Substitutions in a minibinder against a nuclear transport factor 2 family protein

The target was a nuclear transport factor 2 family protein from Ensifer aridi, or possibly one domain of it.

Target sequence: MAIGRLAIGKARIRNLEIDNLTVRNIPGEGSFDHDAGGRSDVAMTTADVAQGYVSLCRRGEFDEAMARFFSADHVRFEPLDVREPPIEMHGMEGIRQGSREFAEQHEIHDVEVDGPFVGGMRFAVGFSIDATFTPTGRRATIRKLDVYTVQGGAIVRSEVYYSAPPLSAR

Starting minibinder: MEKITVEEALEELEEFLKEYKKKHGGKKNPYALRYAFIFYYFELAESDDDDDDFDDDDVDKLFDAFRKYLR

Predicted starting complex, target first:
């Protein structure tokens, strides 16, 4: 609540104290979900979640990013083209198992993170993973686009789209 | 520079899939098998060029090798 201070003395538009644009219950702005100062102490906005998640990914802290931002009932969907079955993982156990298996089979040399690209209650992130497949020593760059859905300040769904070059019509 | 042929990719992927299943007592882990398939798919894509032999039939062969061990 702005105590009568906005009318009485804490809002600083009058003396241009706005270092950052902070939104309060102003008509027409209620759809932004980003409110500092306790008006949204229940949930982060989609943009806040996206930035926090991507910041951890850029530092290579993928397990921490998921632990902090994924909901306990998170659903991860990995659709591929019609030539292979999709995987849908409910809850965090399957996601953690997948992460362990990837780490056991790959030596990761670099991860590039592109984004976040925020729209509505979703955001997208591009990943380029330069890795060696340790069983054979082959090295390649895996590229994917992840789309995340945010509800209540948590990521409740991720969709993984692997972005290989097209192989048609050869 | 480090091109892999379709035949090499199929051989390496199938050997990994066979050894993985053997090592884990026939227990399937779709993530490990899927990630190996995805890796070889990208490896072939990086090796591709204008007059290559990599086409839809080759992709189908990779999927067939993968499916054999996923189920």
């Amino acid at each position: 609540m702005a105590i009568g201070r906005l009318a009485i003395g804490k809002a600083r538009i009058r003396n241009l104290e706005i270092d950052n644009l902070t939104v309060r219950n102003i008509p027409g702005e209620g759809s932004f979900d980003h409110d500092a100062g306790g008006r949204s102490d229940v949930a982060m906005t989609t943009a806040d979640v996206a930035q926090g998640y991507v910041s951890l990914c850029r530092r290579g802290e993928f397990d921490e990013a998921m632990a902090r931002f994924f909901s306990a009932d998170h659903v991860r969907f990995e659709p591929l083209d019609v030539r292979e079955p999709p995987i849908e993982m409910h809850g965090m156990e399957g996601i953690r198992q997948g992460s362990r298996e990837f780490a056991e089979q790959h030596e990761i040399h670099d991860v590039e993170v592109d984004g976040p690209f925020v729209g509505g209650m979703r955001f997208a992130v591009g990943f380029s993973i330069d890795a060696t497949f340790t069983p054979t020593g082959r090295r390649a760059t895996i590229r994917k686009l992840d789309v995340y859905t945010v509800q209540g300040g948590a990521i409740v769904r991720s969709e993984v789209y692997y972005s290989a070059p097209p192989l048609s019509a050869r | 520079m480090e091109k892999i042929t379709v035949e090499e990719a199929l051989e390496e992927l199938e050997e990994f899939l066979k050894e993985y299943k053997k090592k884990h007592g026939g227990k399937k882990n779709p993530y490990a098998l899927r990630y190996a398939f995805i890796f070889y798919y990208f490896e072939l894509a990086e090796s591709d060029d204008d007059d290559d032999d990599f086409d839809d039939d080759d992709v189908d062969k990779l999927f067939d090798a993968f499916r054999k061990y996923l189920r």

Every structure and outcome here reflects how a prediction model saw the interface, and none was measured in a lab.

The first variant made Y35->N in the binder's second helix, where the tyrosine lay against target G98 and F102. It scored level with the parent sequence, meaning the best design so far, and was set aside. Asparagine kept F102 and hydrogen-bonded to the G98 backbone, perhaps compensating for the missing ring.

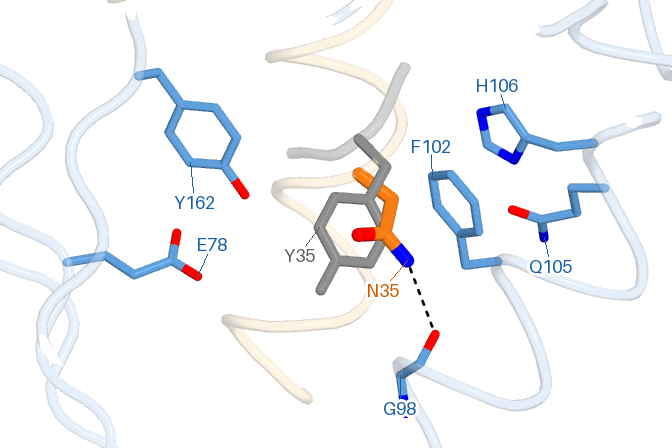
Binder Y35->N near target G98 and F102, with the old side chain gray, the new one orange and target residues blue. Only one of the repeated predictions is pictured each time, with dashes for its possible hydrogen bonds; the text counts only contacts that most of the models share.

Next came E43->L and R71->Q. Binder E43 rested on target R138 and A140, while the terminal R71 had no lasting partner. The prediction showed a large loss. The model could not place this binder reliably, leaving no contacts to explain why.

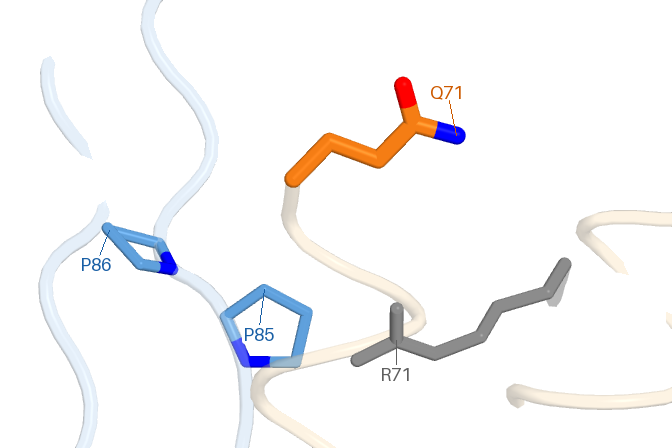
R71->Q near target P85 and P86, with the variant laid onto the earlier pose.

I38->V and F42->H both changed the second helix. I38 touched target Y162, and F42 covered target T141 to R143 and Y162 to A164. This variant came out ahead in the prediction and became the parent sequence. The binder shifted, valine kept Y162, and histidine hydrogen-bonded to the target backbone at T141, R143 and S163. A polar ring may suit that exposed backbone, although neither substitution was tested alone.

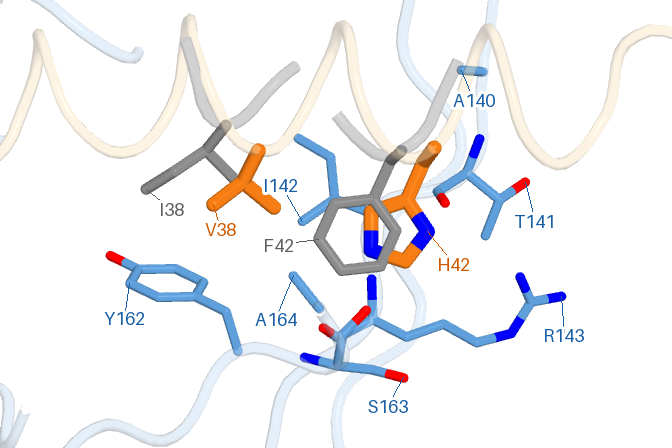
F42->H and I38->V beside target T141 to R143, Y162 and S163.

The following variant combined E2->L, at a residue that grazed target R138, with F39->Y, at a ring nestled among target F133, R138 to A140 and I142. Computed binding went down sharply. L2 found no regular partner, and Y39 met H106 but left R138 and R139. The added hydroxyl may have fitted poorly in this largely nonpolar spot, though E2->L could share the blame.

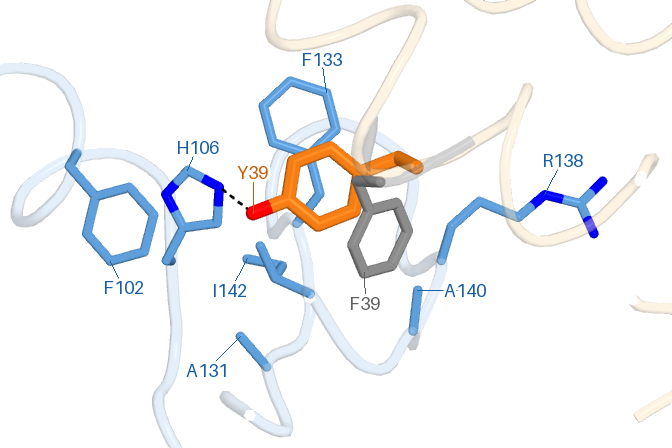
F39->Y among target H106, F133, A140 and I142.

N29->G removed a loop side chain that hydrogen-bonded to the backbone of target G94, and V38->I restored the original residue against target Y162. The prediction was essentially unchanged, so the parent sequence stayed. Glycine lost the bond, while isoleucine added target L80. The binder shifted, and its gains and losses around target E101 may have balanced.

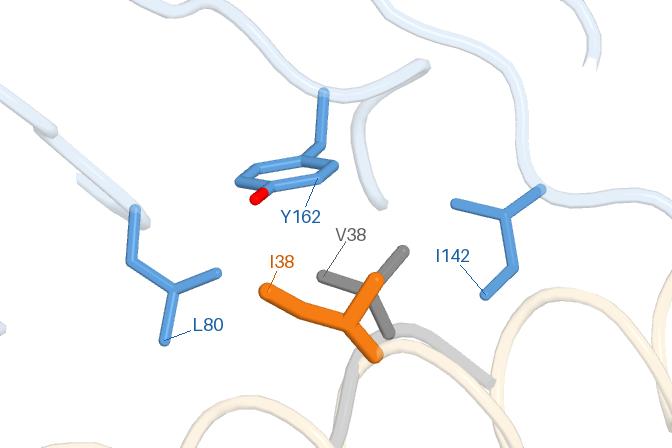
V38->I beside target L80, I142 and Y162.

E12->W was then paired with R71->Q. Binder E12 touched target T136 and formed a salt bridge with R138, and R71 now had one with target E84. The variant scored far below the parent sequence. Tryptophan still reached T136 and R138, but both bridges were gone, a plausible cause. Both variants containing Q71 had fared badly, which cast suspicion on it without isolating it.

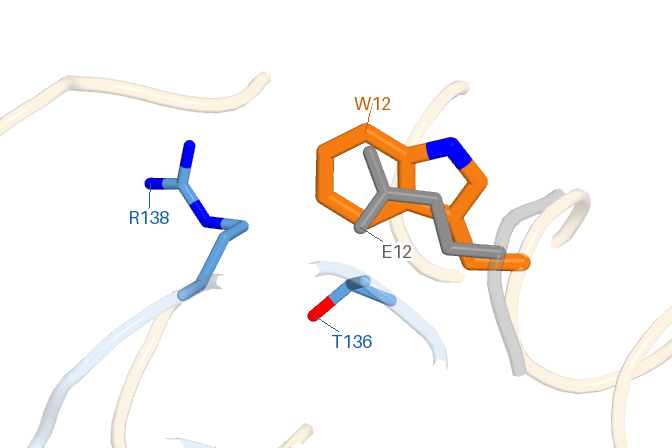
E12->W beside target T136 and R138.

A36->I came alone, enlarging a second-helix alanine that faced target F133. It brought a predicted gain and was carried forward. Isoleucine touched the same ring, and nearby binder Y35 and V38 picked up target H106 and I142. The larger hydrocarbon side chain probably filled the space beside F133 more snugly.

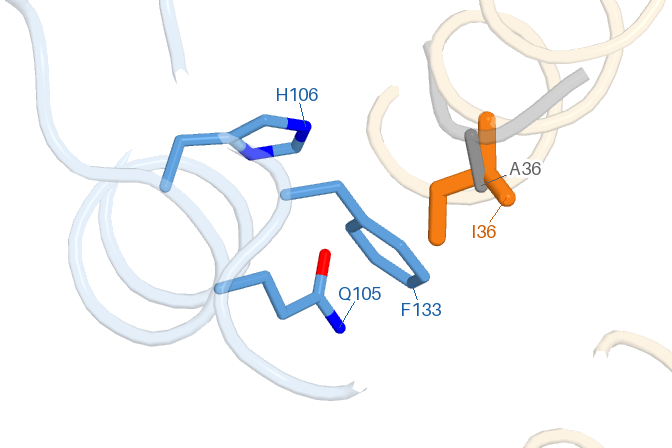
A36->I near target Q105, H106 and F133.

Two valines then became aromatic through V38->Y and V59->W. V38 sat against target I142 and Y162, and V59, in the third helix, against target R83 and L167. The pair fell far behind in the prediction. Y38 traded I142 for L80, W59 merely brushed D81, and binder D56 lost its salt bridge to target R83. One or both rings were probably too bulky.

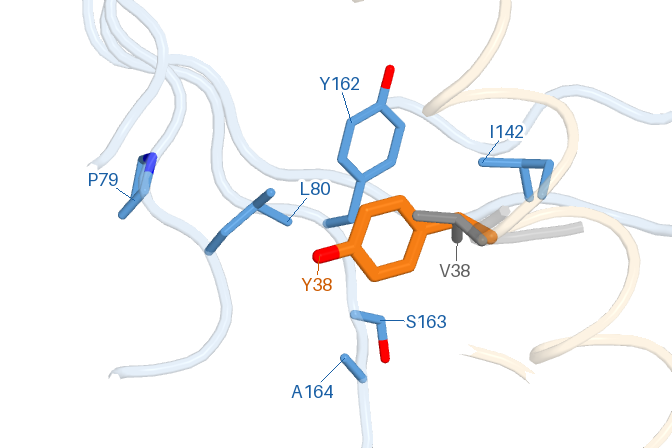
V38->Y among target L80, I142 and Y162.

E12->R and R34->V altered two charged positions. Binder E12 paired with target R138, while binder R34 paired with target E78 and lay along L80, I87 and Y162. The predicted loss was large, and no dependable binding arrangement emerged. Arginine at 12 would presumably repel R138, and valine could not replace the salt bridge at 34, so either might have been responsible.

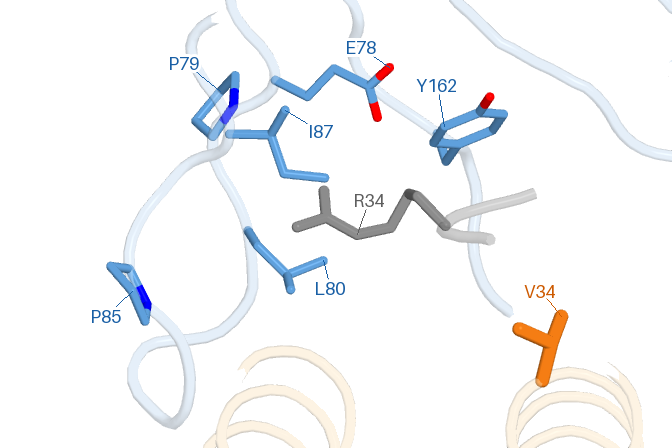
R34->V near target E78, L80, I87 and Y162, with the variant laid onto the earlier pose.

H24->N and Y40->F followed. H24 leaned on target E101, and Y40 touched target F133 and R138 while hydrogen-bonding to T136. Computed binding went down. Asparagine hardly reached E101, and phenylalanine kept only F133. The tyrosine hydroxyl may have been a useful anchor, though the shorter residue at 24 could also have mattered.

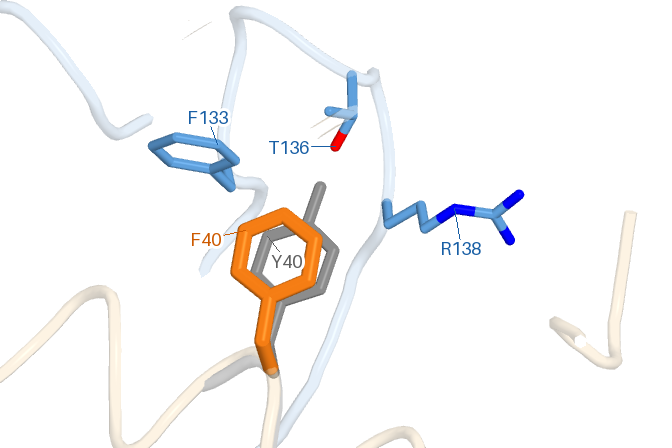
Y40->F beside target F133, T136 and R138.

Another variant joined H42->F with F63->W. H42 touched target I142 and P165 and bonded to the S163 backbone, while F63 lay on target L80, D81, R83 and E84. It scored about even with the parent sequence and was not kept. F42 lost the hydrogen bond, but W63 moved toward L167 and bonded to the backbone of P165 and P166, possibly offsetting that loss.

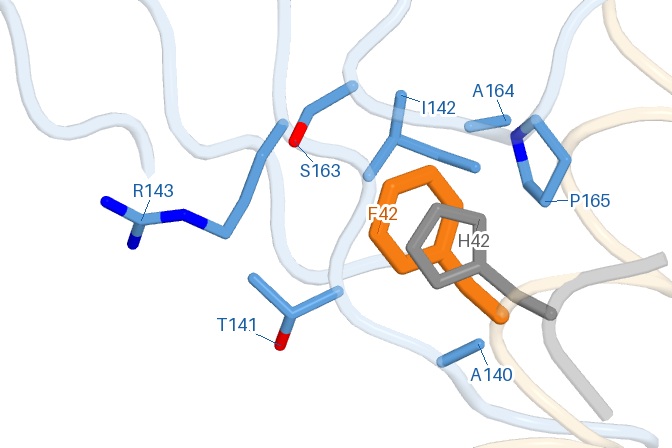
H42->F beside target I142, R143 and S163.

E43->L returned, this time with D48->S. E43 only skimmed target R138 to A140, and the loop residue D48 hydrogen-bonded to target S168. This variant scored above the parent sequence and replaced it. Leucine settled onto R138 and A140, serine made no persistent contact, and binder E2 gained a salt bridge to R138. Leucine may suit alanine and the hydrocarbon stem of arginine, but the credit belonged to the pair. Its earlier poor showing might have reflected Q71 or the different parent sequence.

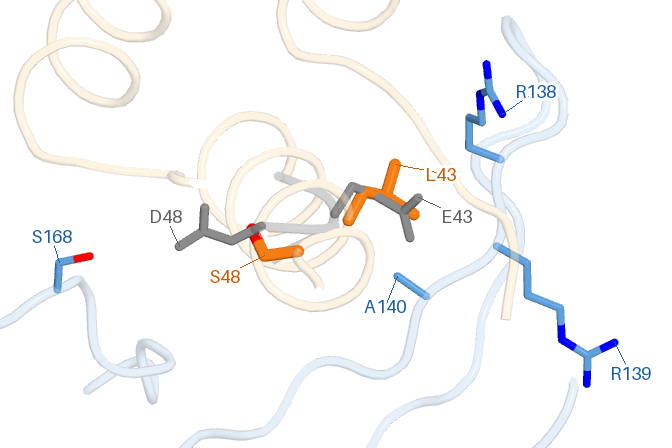
E43->L and D48->S with target R138, A140 and S168.

A32->V changed a residue against target E101, and F63->Y a ring against target R83 and E84. Together they came out behind in the prediction. Valine added G98, and tyrosine bonded to E84 and exchanged R83 for L167. Binder Y41 and H42 lost contacts at target P165, so the larger side chains may have nudged the second helix out of place.

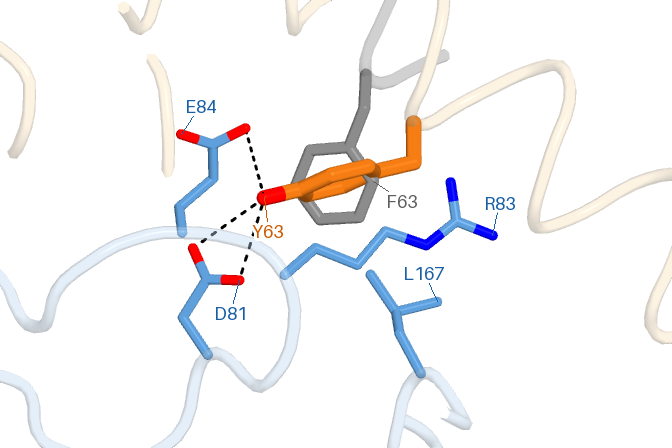
F63->Y near target R83, E84 and L167.

F63->Y was next combined with A45->S, at an alanine touching target P165. Computed binding held steady, and the parent sequence remained. Serine let go of P165, while tyrosine kept R83 and E84 and hydrogen-bonded to D81. Y63 thus seemed tolerable, pointing tentatively to V32 in the preceding loss.

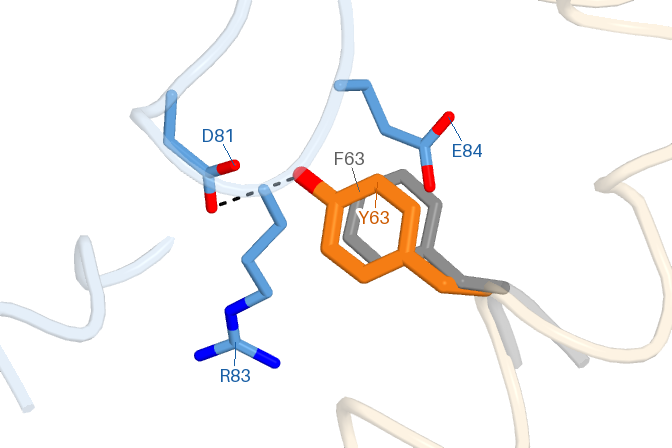
F63->Y beside target D81, R83 and E84.

E46->Q and F66->Y changed two binder residues with no consistent target partner. Computed binding dropped steeply. Glutamine bonded to the backbone of target T141, and tyrosine grazed E84 and I87. A few contacts elsewhere vanished, including the salt bridge from binder K23 to target E104, but these did not clearly explain so large a fall.

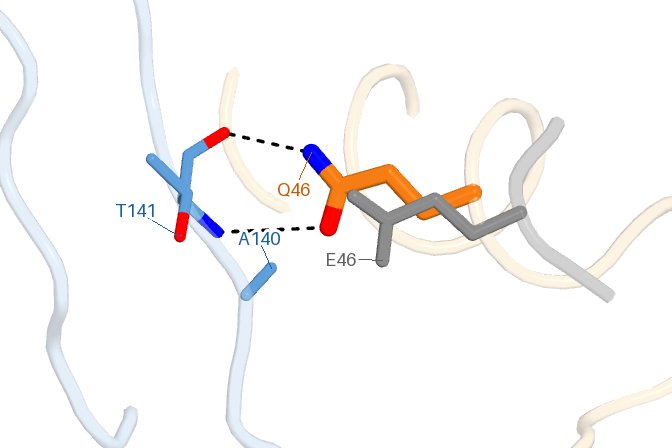
E46->Q beside target A140 and T141.

Then came E2->Q and I36->D, replacing a salt bridge partner of target R138 and the isoleucine against target F133. The result was a predicted loss. Glutamine still hydrogen-bonded to R138, and aspartate still touched F133. A charge against that aromatic ring was probably costly, consistent with the earlier gain from isoleucine, though the lost bridge may have contributed.

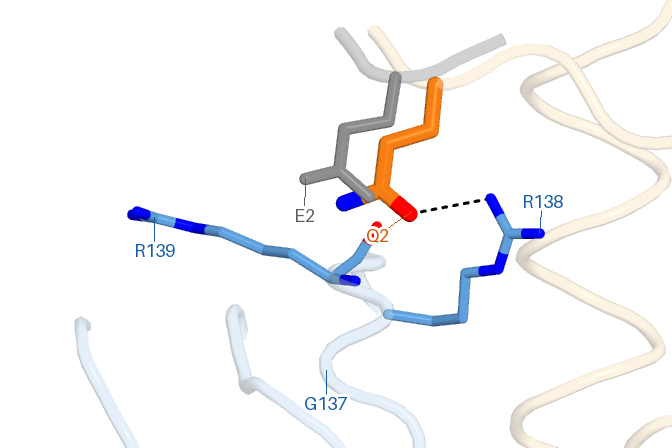
E2->Q beside target G137, R138 and R139.

F16->Y and F63->Y each added a hydroxyl. F16, in the first helix, touched target Q105, F133 and P135, and F63 touched target R83 and E84. The prediction showed no real change, and the variant was left aside. Both rings kept their partners, and Y16 hydrogen-bonded to Q105, suggesting room for a hydroxyl with little to gain.

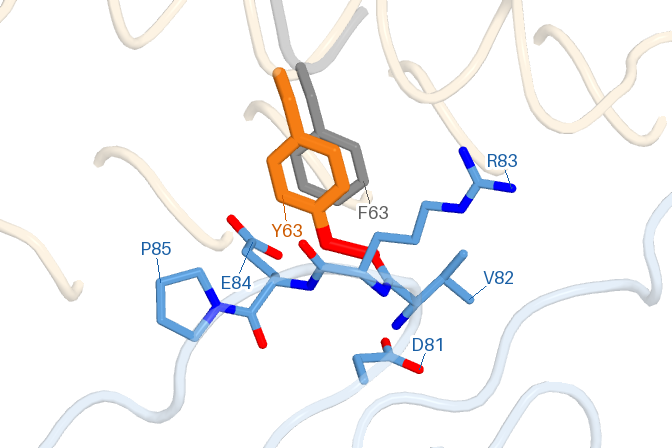
F63->Y near target D81, R83 and E84.

The best design overall was therefore the variant that added E43->L and D48->S to I38->V, F42->H and A36->I. It scored far above the starting design, and the model was confident of its interface.

Final sequence: MEKITVEEALEELEEFLKEYKKKHGGKKNPYALRYIFVFYYHLLAESSDDDDDFDDDDVDKLFDAFRKYLR

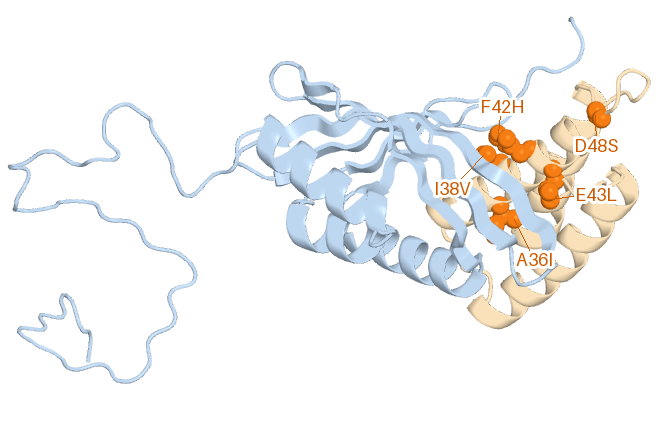
The final complex, with the target pale blue, the binder pale orange and side chains that differ from the start as orange spheres.

For this target, the predictions favored a second helix that carried most of the interface on well-fitted nonpolar side chains. The clearest evidence supported isoleucine at binder position 36 against target F133. Paired substitutions pointed to phenylalanine at 39 in the same patch, valine or isoleucine at 38 against target Y162, and leucine at 43 over target R138 and A140.

Around that core, the favored design placed binder Y40 and H42 to hydrogen-bond with target T136 and the S163 backbone. It also matched charges, setting binder E2 and E12 against target R138, binder R34 against target E78, and binder D56 against target R83. Binder positions 16, 35 and 63 appeared more forgiving.

The predictions argued against charge at binder 36, a hydroxyl at 39 or its removal at 40, extra bulk at 32, large rings at 38 and 59, and giving up E12, R34 or R71. The combination of Q46 and Y66 also fared poorly. All of these cautions came from double substitutions, so each remained an inference.